The surface that the binder came to cover is a stretch of helices on the target, a co-chaperone DjlA N-terminal domain-containing protein from Alphaproteobacteria. Acidic side chains and arginines lie close together there, among a few threonines, glycines and a valine.

The target sequence, which may be one domain of the protein, was: MFAALKTKLTSGAKRMQGKTDMLEAVCAASALVAAADGRIEDSEIEAMAKAVSANEILNTAFSAREIEGSITRMIDRANGGRVGQMGLYREIEEVAADPDAELVLMAALDIAEADGTIDDKETAVLDKVATKLGLKLSSYT

The binder, a 115-residue nanobody, started as: QVQLQESGGGLVQAGGSLRLSCAVSGITVSTNDMYWYRQAPGKQRELVAIITKKGDPDYADSAKGRFTISRDNTKNTVYLQMDNLKPEDTAVYYCNAHRGTTKYWGQGTQVTVSS

Here is the predicted structure of the unmutated complex.
Amino acid sequence: MFAALKTKLTSGAKRMQGKTDMLEAVCAASALVAAADGRIEDSEIEAMAKAVSANEILNTAFSAREIEGSITRMIDRANGGRVGQMGLYREIEEVAADPDAELVLMAALDIAEADGTIDDKETAVLDKVATKLGLKLSSYT
Amino acid sequence: QVQLQESGGGLVQAGGSLRLSCAVSGITVSTNDMYWYRQAPGKQRELVAIITKKGDPDYADSAKGRFTISRDNTKNTVYLQMDNLKPEDTAVYYCNAHRGTTKYWGQGTQVTVSS
């Protein structure tokens, strides 16, 4: 993440305080990315929850308990097949009108990059997330 | 400590209706996502409906337009109203909730739809 983007993310993160819909959208996006290759296994959930809770964008605006609660619920929905995943995309789309909606995509990218190289399946999911937010993934990669 | 108990299943003719109930203790239905699943003989358990903690419902395509998930926060109970039932709806229906990474299931209630 370039320094200018990181500064934009930090100042935007303060505006997210109290916006639980934005927290849930980031967690929905992250769960969908993690499920890109298939079901998220029970052995992966705790590590994923810790990784999401360590994200600077999220932990500036929300407590670790709020973040962990949100991501664990979204993982369960991501593992709920088509109906669970379509509901997560709807959660993401519902925040597209927020002037800070790009922070959802940026946080999801930051979380995905912290786990290592983003593969083709994860990229396809992030592209769909960006589209639901009215954004182009290529503008952020 | 967390208990989910389904009721309201039974035998019904095609085109009929049933209302399933899930009585919940140990988890507050108004602050958690609540789920209905079903499992037909020889098939994998599938998600039928969700009511999010915000109260927003969502449905599998097979249920959309015929089933309605709802909750009563004062009774800490989740419902599944099933209308225009079809033989393919025959299954054991399960209520489900989560606390952190732990999943809780009810015992299930049998729904049998005769043609």
């Amino acid at each position: 993440m370039f320094a200018a983007l990181k500064t934009k993310l930090t100042s935007g993160a303060k505006r997210m305080q109290g916006k639980t819909d934005m927290l849930e959208a980031v967690c929905a996006a992250s769960a969908l990315v993690a499920a890109a290759d298939g079901r998220i296994e029970d052995s992966e959930i705790e590590a994923m929850a810790k990784a999401v809770s360590a994200n600077e964008i999220l932990n500036t605006a929300f407590s670790a308990r709020e973040i962990e609660g949100s991501i664990t619920r979204m993982i369960d929905r991501a593992n709920g097949g088509r109906v669970g995943q379509m509901g997560l995309y709807r959660e993401i789309e519902e925040v597209a009108a927020d002037p800070d909606a790009e922070l959802v995509l940026m946080a999801a990218l930051d979380i995905a990059e912290a786990d290592g190289t983003i593969d083709d399946k994860e990229t396809a999911v992030l592209d769909k997330v960006a589209t639901k937010l009215g954004l182009k993934l290529s503008s952020y990669t | 400590q967390v208990q989910l108990q389904e009721s309201g299943g039974g035998l019904v003719q095609a085109g009929g209706s049933l209302r399933l109930s899930c009585a919940v203790s140990g988890i507050t239905v108004s602050t958690n996502d609540m789920y209905w699943y079903r499992q037909a003989p020889g098939k994998q358990r599938e998600l039928v409906a969700i009511i999010t903690k915000k109260g927003d419902p969502d449905y599998a395509d097979s249920a959309k337009g015929r089933f309605t998930i709802s909750r009563d926060n004062t009774k800490n109970t989740v419902y599944l109203q099933m209308d225009n039932l079809k033989p393919e709806d025959t299954a054991v229906y399960y209520c489900n909730a989560h606390r952190g990474t732990t999943k809780y299931w009810g015992q299930g209630t049998q729904v049998t739809v005769s043609s």

Residues are numbered sequentially along each chain, without an antibody numbering scheme, and CDR1, CDR2 and CDR3 are the nanobody's variable loops. Every structure and every verdict on binding here came from computation, and none from experiment. Each variant was made by editing the template, meaning the best design up to that point, and was compared with it.

The first variant carried D58N, which swapped a CDR2 aspartate for its neutral amide. The starting design could not be placed reliably on the target, so D58 had no known partners. The predicted effect was negative. The variant's placement was also uncertain, leaving no contacts to explain the result.

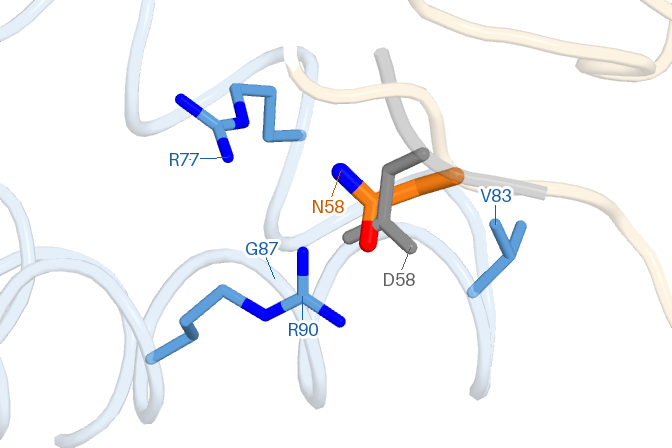
D58N is shown near target R77, V83, G87 and R90, with the old side chain gray, the new one orange and the target's residues blue. Throughout, dashed lines are the polar contacts of just the one model drawn; the description keeps to bonds found in a majority of the models.

D33E lengthened an acidic side chain in CDR1 by one carbon, again with no dependable picture of what the old residue touched. This variant outperformed the starting design in silico and became the template. E33 rested against target R73 and formed salt bridges, pairings of opposite charges, with R73 and R77. The extra reach may have helped it engage both arginines, despite the like charge of target E91 nearby.

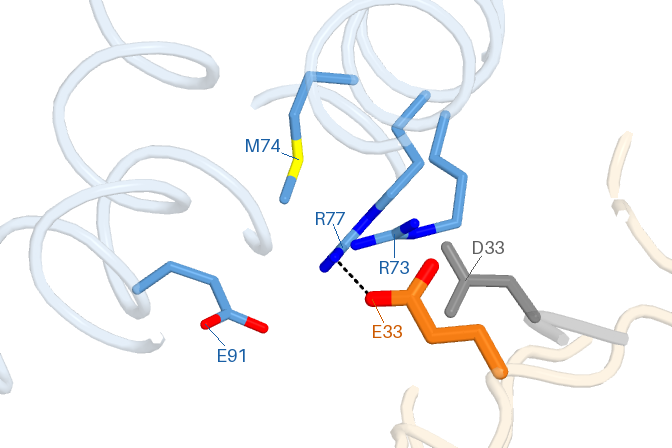
D33E is shown with target R73, M74, R77 and E91.

T52S+D58I changed two CDR2 residues: T52, which only grazed target E91, and D58, which formed a salt bridge with target R90. The pair was predicted to impair binding. No trustworthy pose emerged for this variant. Removing the charge that paired with R90 was a plausible cause, although the two edits could not be separated.

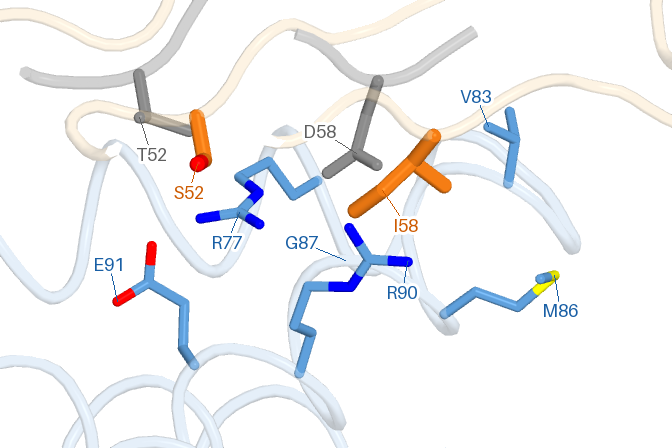
T52S+D58I is shown with target residues including R77, V83, R90 and E91.

In CDR3, H98F replaced a histidine that lay against target T72, R73 and D76 and hydrogen-bonded to D76. The predicted effect was large and positive, and the edit was kept. F98 covered the same three residues without the hydrogen bond, while the binder's framework residue Y37 gained one to D76. Even polar side chains have nonpolar carbon surfaces, and a phenyl ring probably suited these better than histidine did.

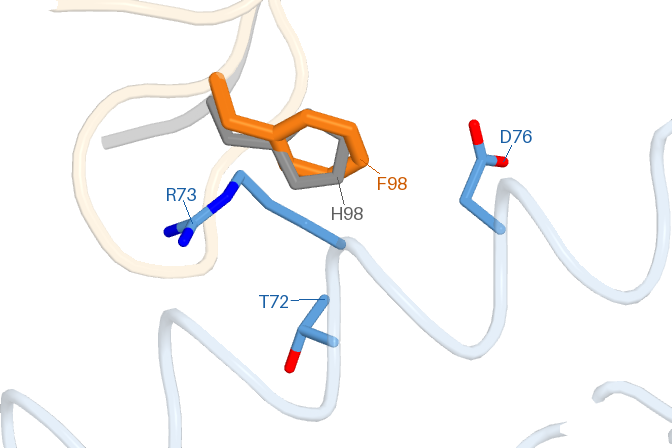
H98F is shown with target T72, R73 and D76.

K53R exchanged one positive CDR2 residue for another. The lysine formed a salt bridge with target E24 but sat near the like charge of target R73. The edit was predicted to improve binding and joined the template. R53 bridged both D21 and E24 of the target and leaned on T20, while binder K54 settled against D21. Arginine's broad, branched tip was probably better able to span two acids.

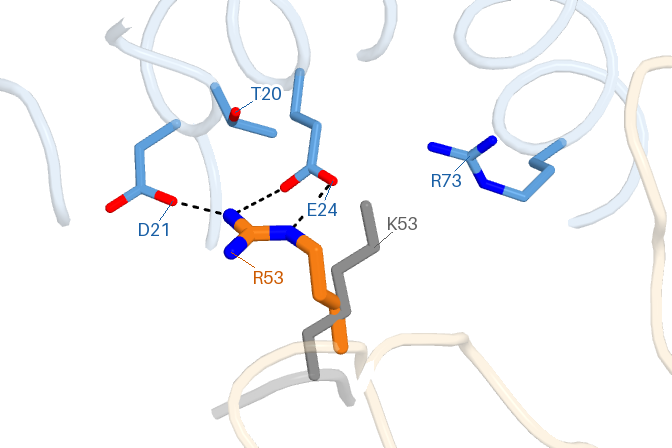
K53R is shown with target T20, D21, E24 and R73.

E33D+D56R restored the original CDR1 aspartate and reversed a charge in CDR2. E33 had bridged target R73 and R77 while lying near target E24, and D56 had been close to another acid, target E94. The variant outperformed the template in silico, so both edits were carried forward.

D33 kept only the bridge to R77. R56 formed salt bridges with target E91 and E94, lay against R90 and E94, and hydrogen-bonded to the backbone of G87, although it also approached the positive charges of R77 and R90. Elsewhere, binder D58 gained a bridge to target R77, and binder K103 came to rest on target D76. Turning repulsion into attraction at position 56 looked helpful, but this variant alone could not divide the credit.

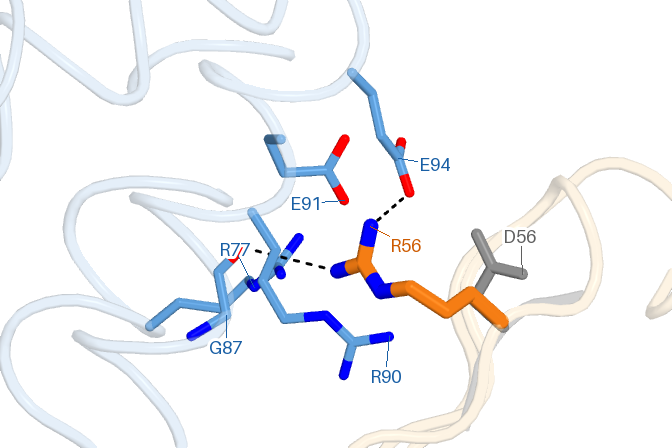
D56R is shown with target R77, G87, R90, E91 and E94.

T101S removed a methyl group from a CDR3 threonine that contacted target E68 and T72. Predicted binding was essentially unchanged, and the template kept its threonine. Serine retained T72 but not E68, suggesting that the E68 contact contributed little.

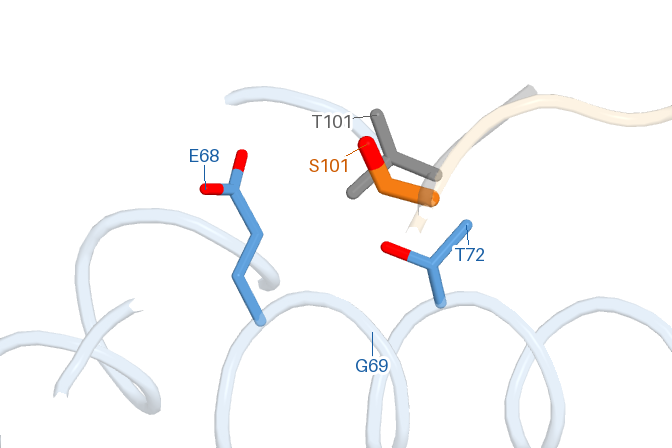
T101S is shown with target E68, G69 and T72.

Farther along CDR3, K103Y replaced a lysine that lay against target D76 and formed a salt bridge with it. The variant underperformed in silico by a wide margin. Y103 hydrogen-bonded to D76 and touched target I45, outside the usual site. Binder Y35 took over from Y37 in bonding to D76, and binder R53 lost target T20 and D21 while approaching R73. Such scattered changes suggested that the whole nanobody had shifted once the charge pair was gone.

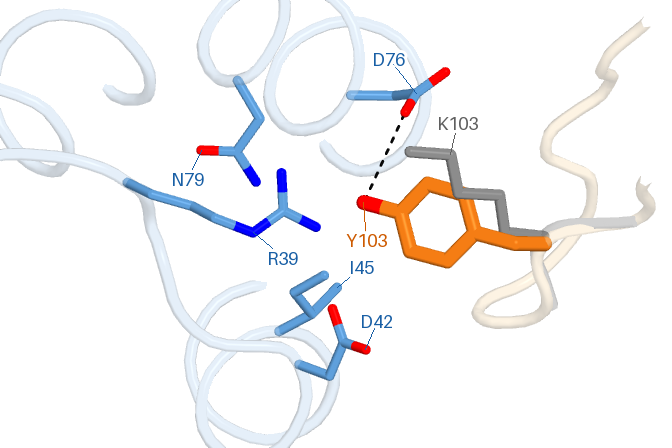
K103Y is shown with target R39, D42, I45, D76 and N79, with the old binder laid onto the new pose.

R53K+F98I altered two loops at once. R53 had contacted target T20 and bridged D21 and E24, while F98 had covered target T72, R73 and D76. The predicted effect was strongly negative. K53 bridged only E24 and sat near R73's like charge, and I98 no longer reached T72. Binder K54, R56 and D58 also lost interactions. Either edit, or both, could have been responsible.

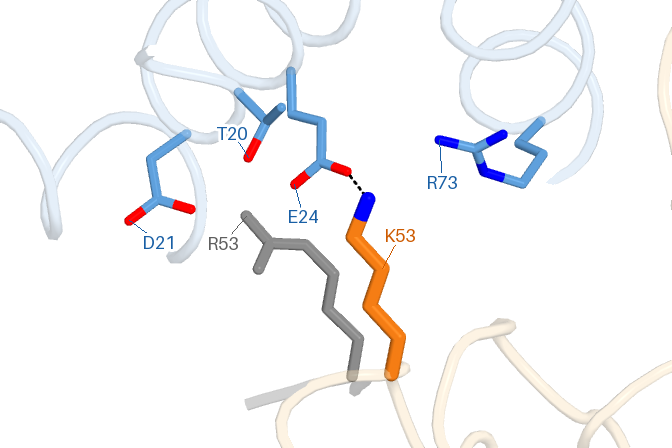
R53K is shown with target T20, D21, E24 and R73.

R56D returned position 56 to aspartate, replacing the arginine that bridged target E91 and E94 and contacted G87 and R90. This was predicted to impair binding. D56 still touched R90 but faced the like charge of E94. Binder D58 lost its bridge to target R77 and K103 its packing against D76, although K54 gained a bridge to E91. Because D33 stayed in place, the comparison isolated a predicted benefit of R56, probably from its pairing with the two glutamates.

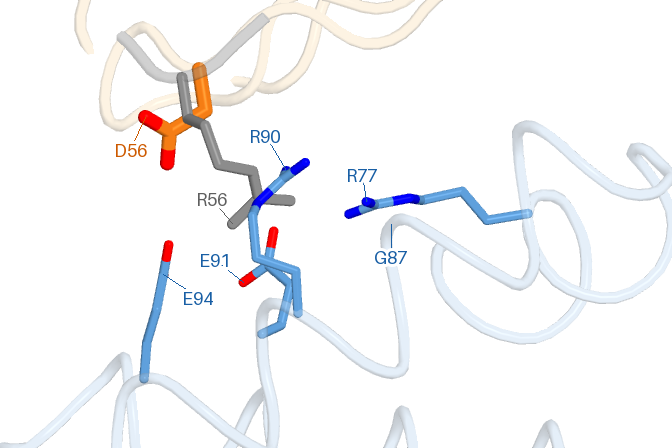
R56D is shown with target R77, G87, R90, E91 and E94.

Y35F took the hydroxyl off a CDR1 tyrosine that rested on target R77. The variant performed about as well as the template in silico and was not adopted. F35 made the same contact, so the hydroxyl appeared dispensable.

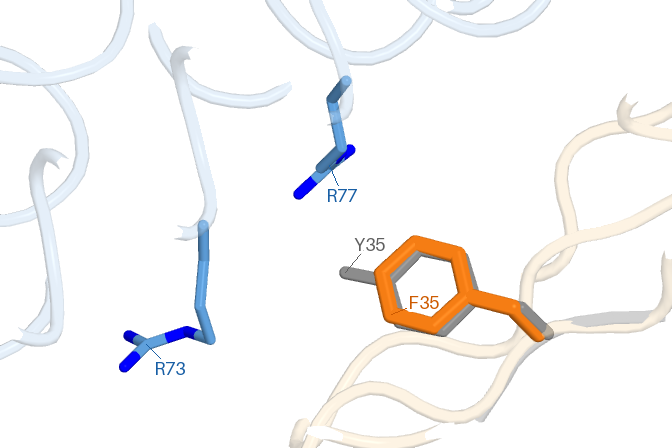
Y35F is shown with target R73 and R77.

T101Y put a large aromatic residue in place of the threonine that sat against target E68 and T72. The predicted effect was negative. Despite its size, tyrosine only brushed E68, G69 and T72, perhaps because the ring could not settle where a compact side chain had fitted.

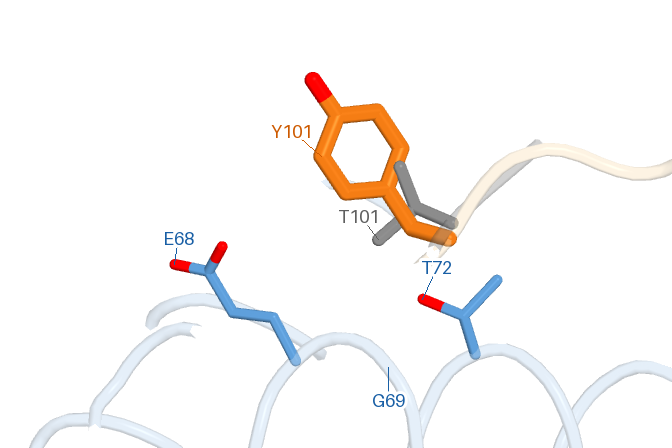
T101Y is shown with target E68, G69 and T72.

T101I replaced the same threonine, beside target E68 and T72, with a branched nonpolar residue. The predicted effect was neutral, and the template stayed as it was. Isoleucine preserved both contacts. Taken with serine and tyrosine, it suggested that modest size mattered more here than polarity.

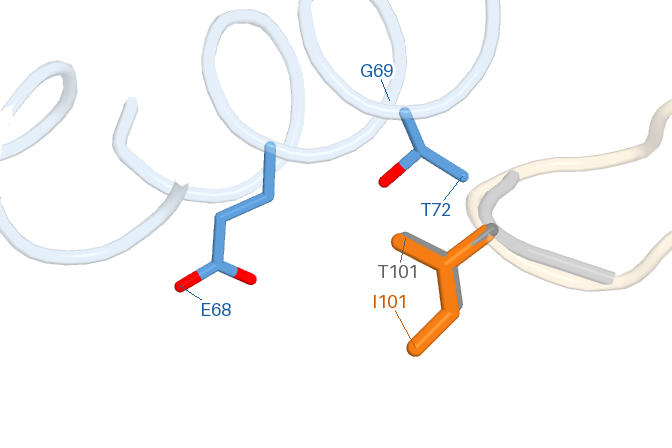
T101I is shown with target E68, G69 and T72.

T52D+R53P changed adjacent CDR2 residues. T52 had lightly touched target R77 and E91, whereas R53 had engaged target T20, D21 and E24. The combination was predicted to impair binding severely. D52 put a negative charge near E91, and P53 had no lasting contact with the target. Binder Y37 lost its bond to D76 and K54 its packing against D21, although binder D33 and I50 gained contacts with R73 and V83, respectively. Repulsion, lost salt bridges and proline's constraint on the backbone could all have contributed.

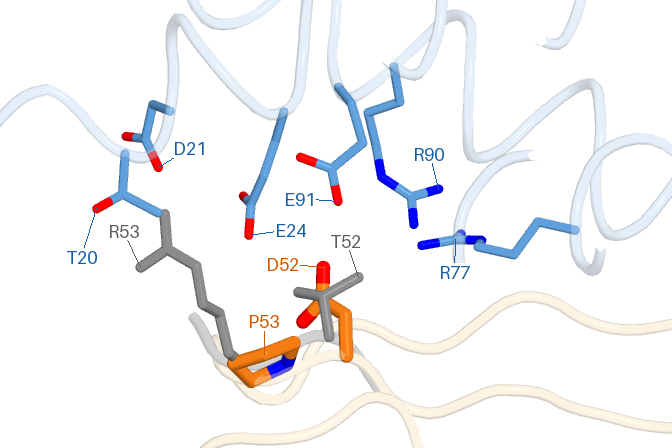
T52D+R53P is shown with target T20, D21, E24, R77, R90 and E91.

R53Y placed an uncharged ring where arginine had touched target T20 and bridged D21 and E24. It underperformed the template in silico. Tyrosine lay against E24 and hydrogen-bonded to it but did not engage D21, and binder K54, R56 and D58 lost interactions too. A neutral hydrogen bond seemed a poor substitute for a charge shared between both acids.

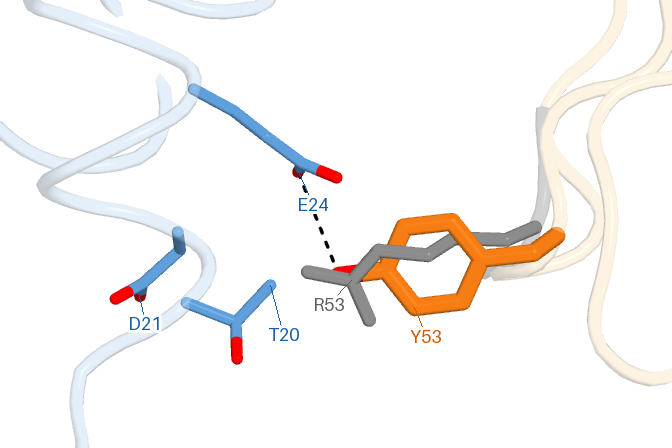
R53Y is shown with target T20, D21 and E24.

K54L removed the charge from a CDR2 lysine that rested on target D21 and bridged both D21 and E94. Binding was predicted to suffer. Leucine found no consistent partner, and binder R56 lost its hydrogen bond to target G87. A nonpolar side chain presumably had little to offer between two acids.

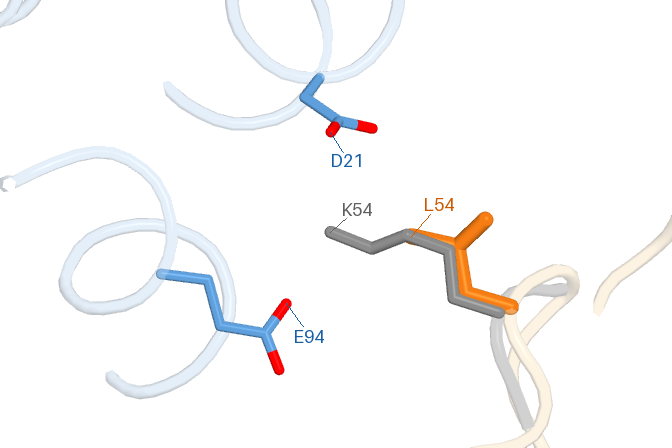
K54L is shown with target D21 and E94.

F98I, now on its own, replaced the ring that covered target T72, R73 and D76. The predicted effect was large and negative. Isoleucine kept R73 and D76 but lost T72, suggesting that this position needed a broad, flat surface as well as nonpolar character. The edit could therefore have accounted for much of the earlier result with R53K+F98I.

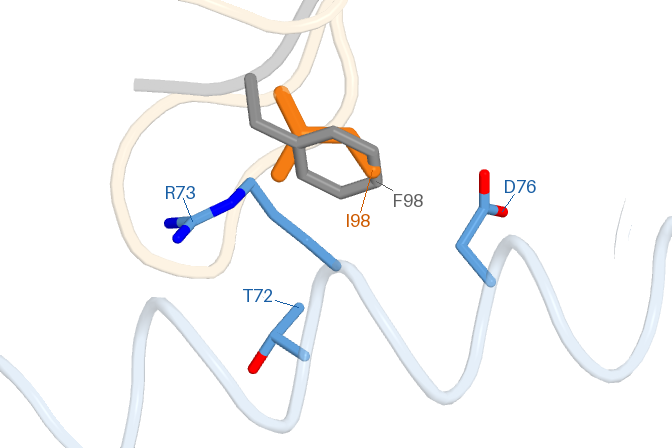
F98I is shown with target T72, R73 and D76.

R56G removed the side chain of the residue that bridged target E91 and E94 and contacted G87 and R90. This variant underperformed in silico. Glycine merely skimmed R90, and binder D58 lost its bridge to target R77. Binder I50 gained a contact with V83 and K54 a bridge to E91, apparently without making up the loss. Since glycine is uncharged, arginine's advantage probably went beyond relieving aspartate's repulsion and came partly from its own contacts.

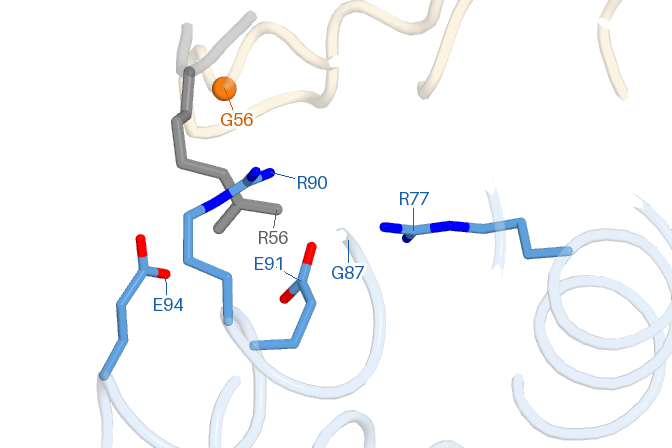
R56G is shown with target R77, G87, R90, E91 and E94.

The best design overall was the template established by E33D+D56R. With position 33 back at aspartate, it differed from the start by K53R+D56R+H98F. It far outperformed the starting design in silico, and its interface was predicted with confidence.

Its sequence was: QVQLQESGGGLVQAGGSLRLSCAVSGITVSTNDMYWYRQAPGKQRELVAIITRKGRPDYADSAKGRFTISRDNTKNTVYLQMDNLKPEDTAVYYCNAFRGTTKYWGQGTQVTVSS

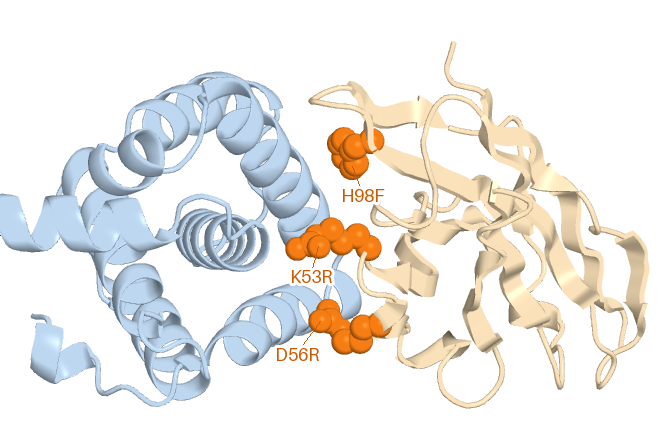
The whole final complex is shown with the target pale blue, the binder pale orange and the side chains that differ from the start as orange spheres.

Against this target, the predictions favored a binder that matched each local charge and laid an aromatic ring across target T72, R73 and D76. Phenylalanine at binder position 98 supplied that ring better than histidine, and isoleucine was no substitute. The target's acids called for positive side chains on the binder: R53 for D21 and E24, K54 for D21 and E94, R56 for E91 and E94, and K103 for D76. Its arginines were met by binder acids, with D33 pairing with R77 and D58 with R77 and R90. Position 33 was less settled, since glutamate helped early on and aspartate returned only alongside another edit.

Several supporting contacts went untested: binder Y37 with target D76, L47 with G80 and V83, A60 with V83, D61 with R82, and the P57 backbone with R90. There was room for tyrosine or phenylalanine at binder position 35, and for threonine, serine or isoleucine at 101. The predictions argued against a bulky ring at 101, against losing the ring at 98 or the acid at 58, and against giving up the positive charge at 53, 54, 56 or 103.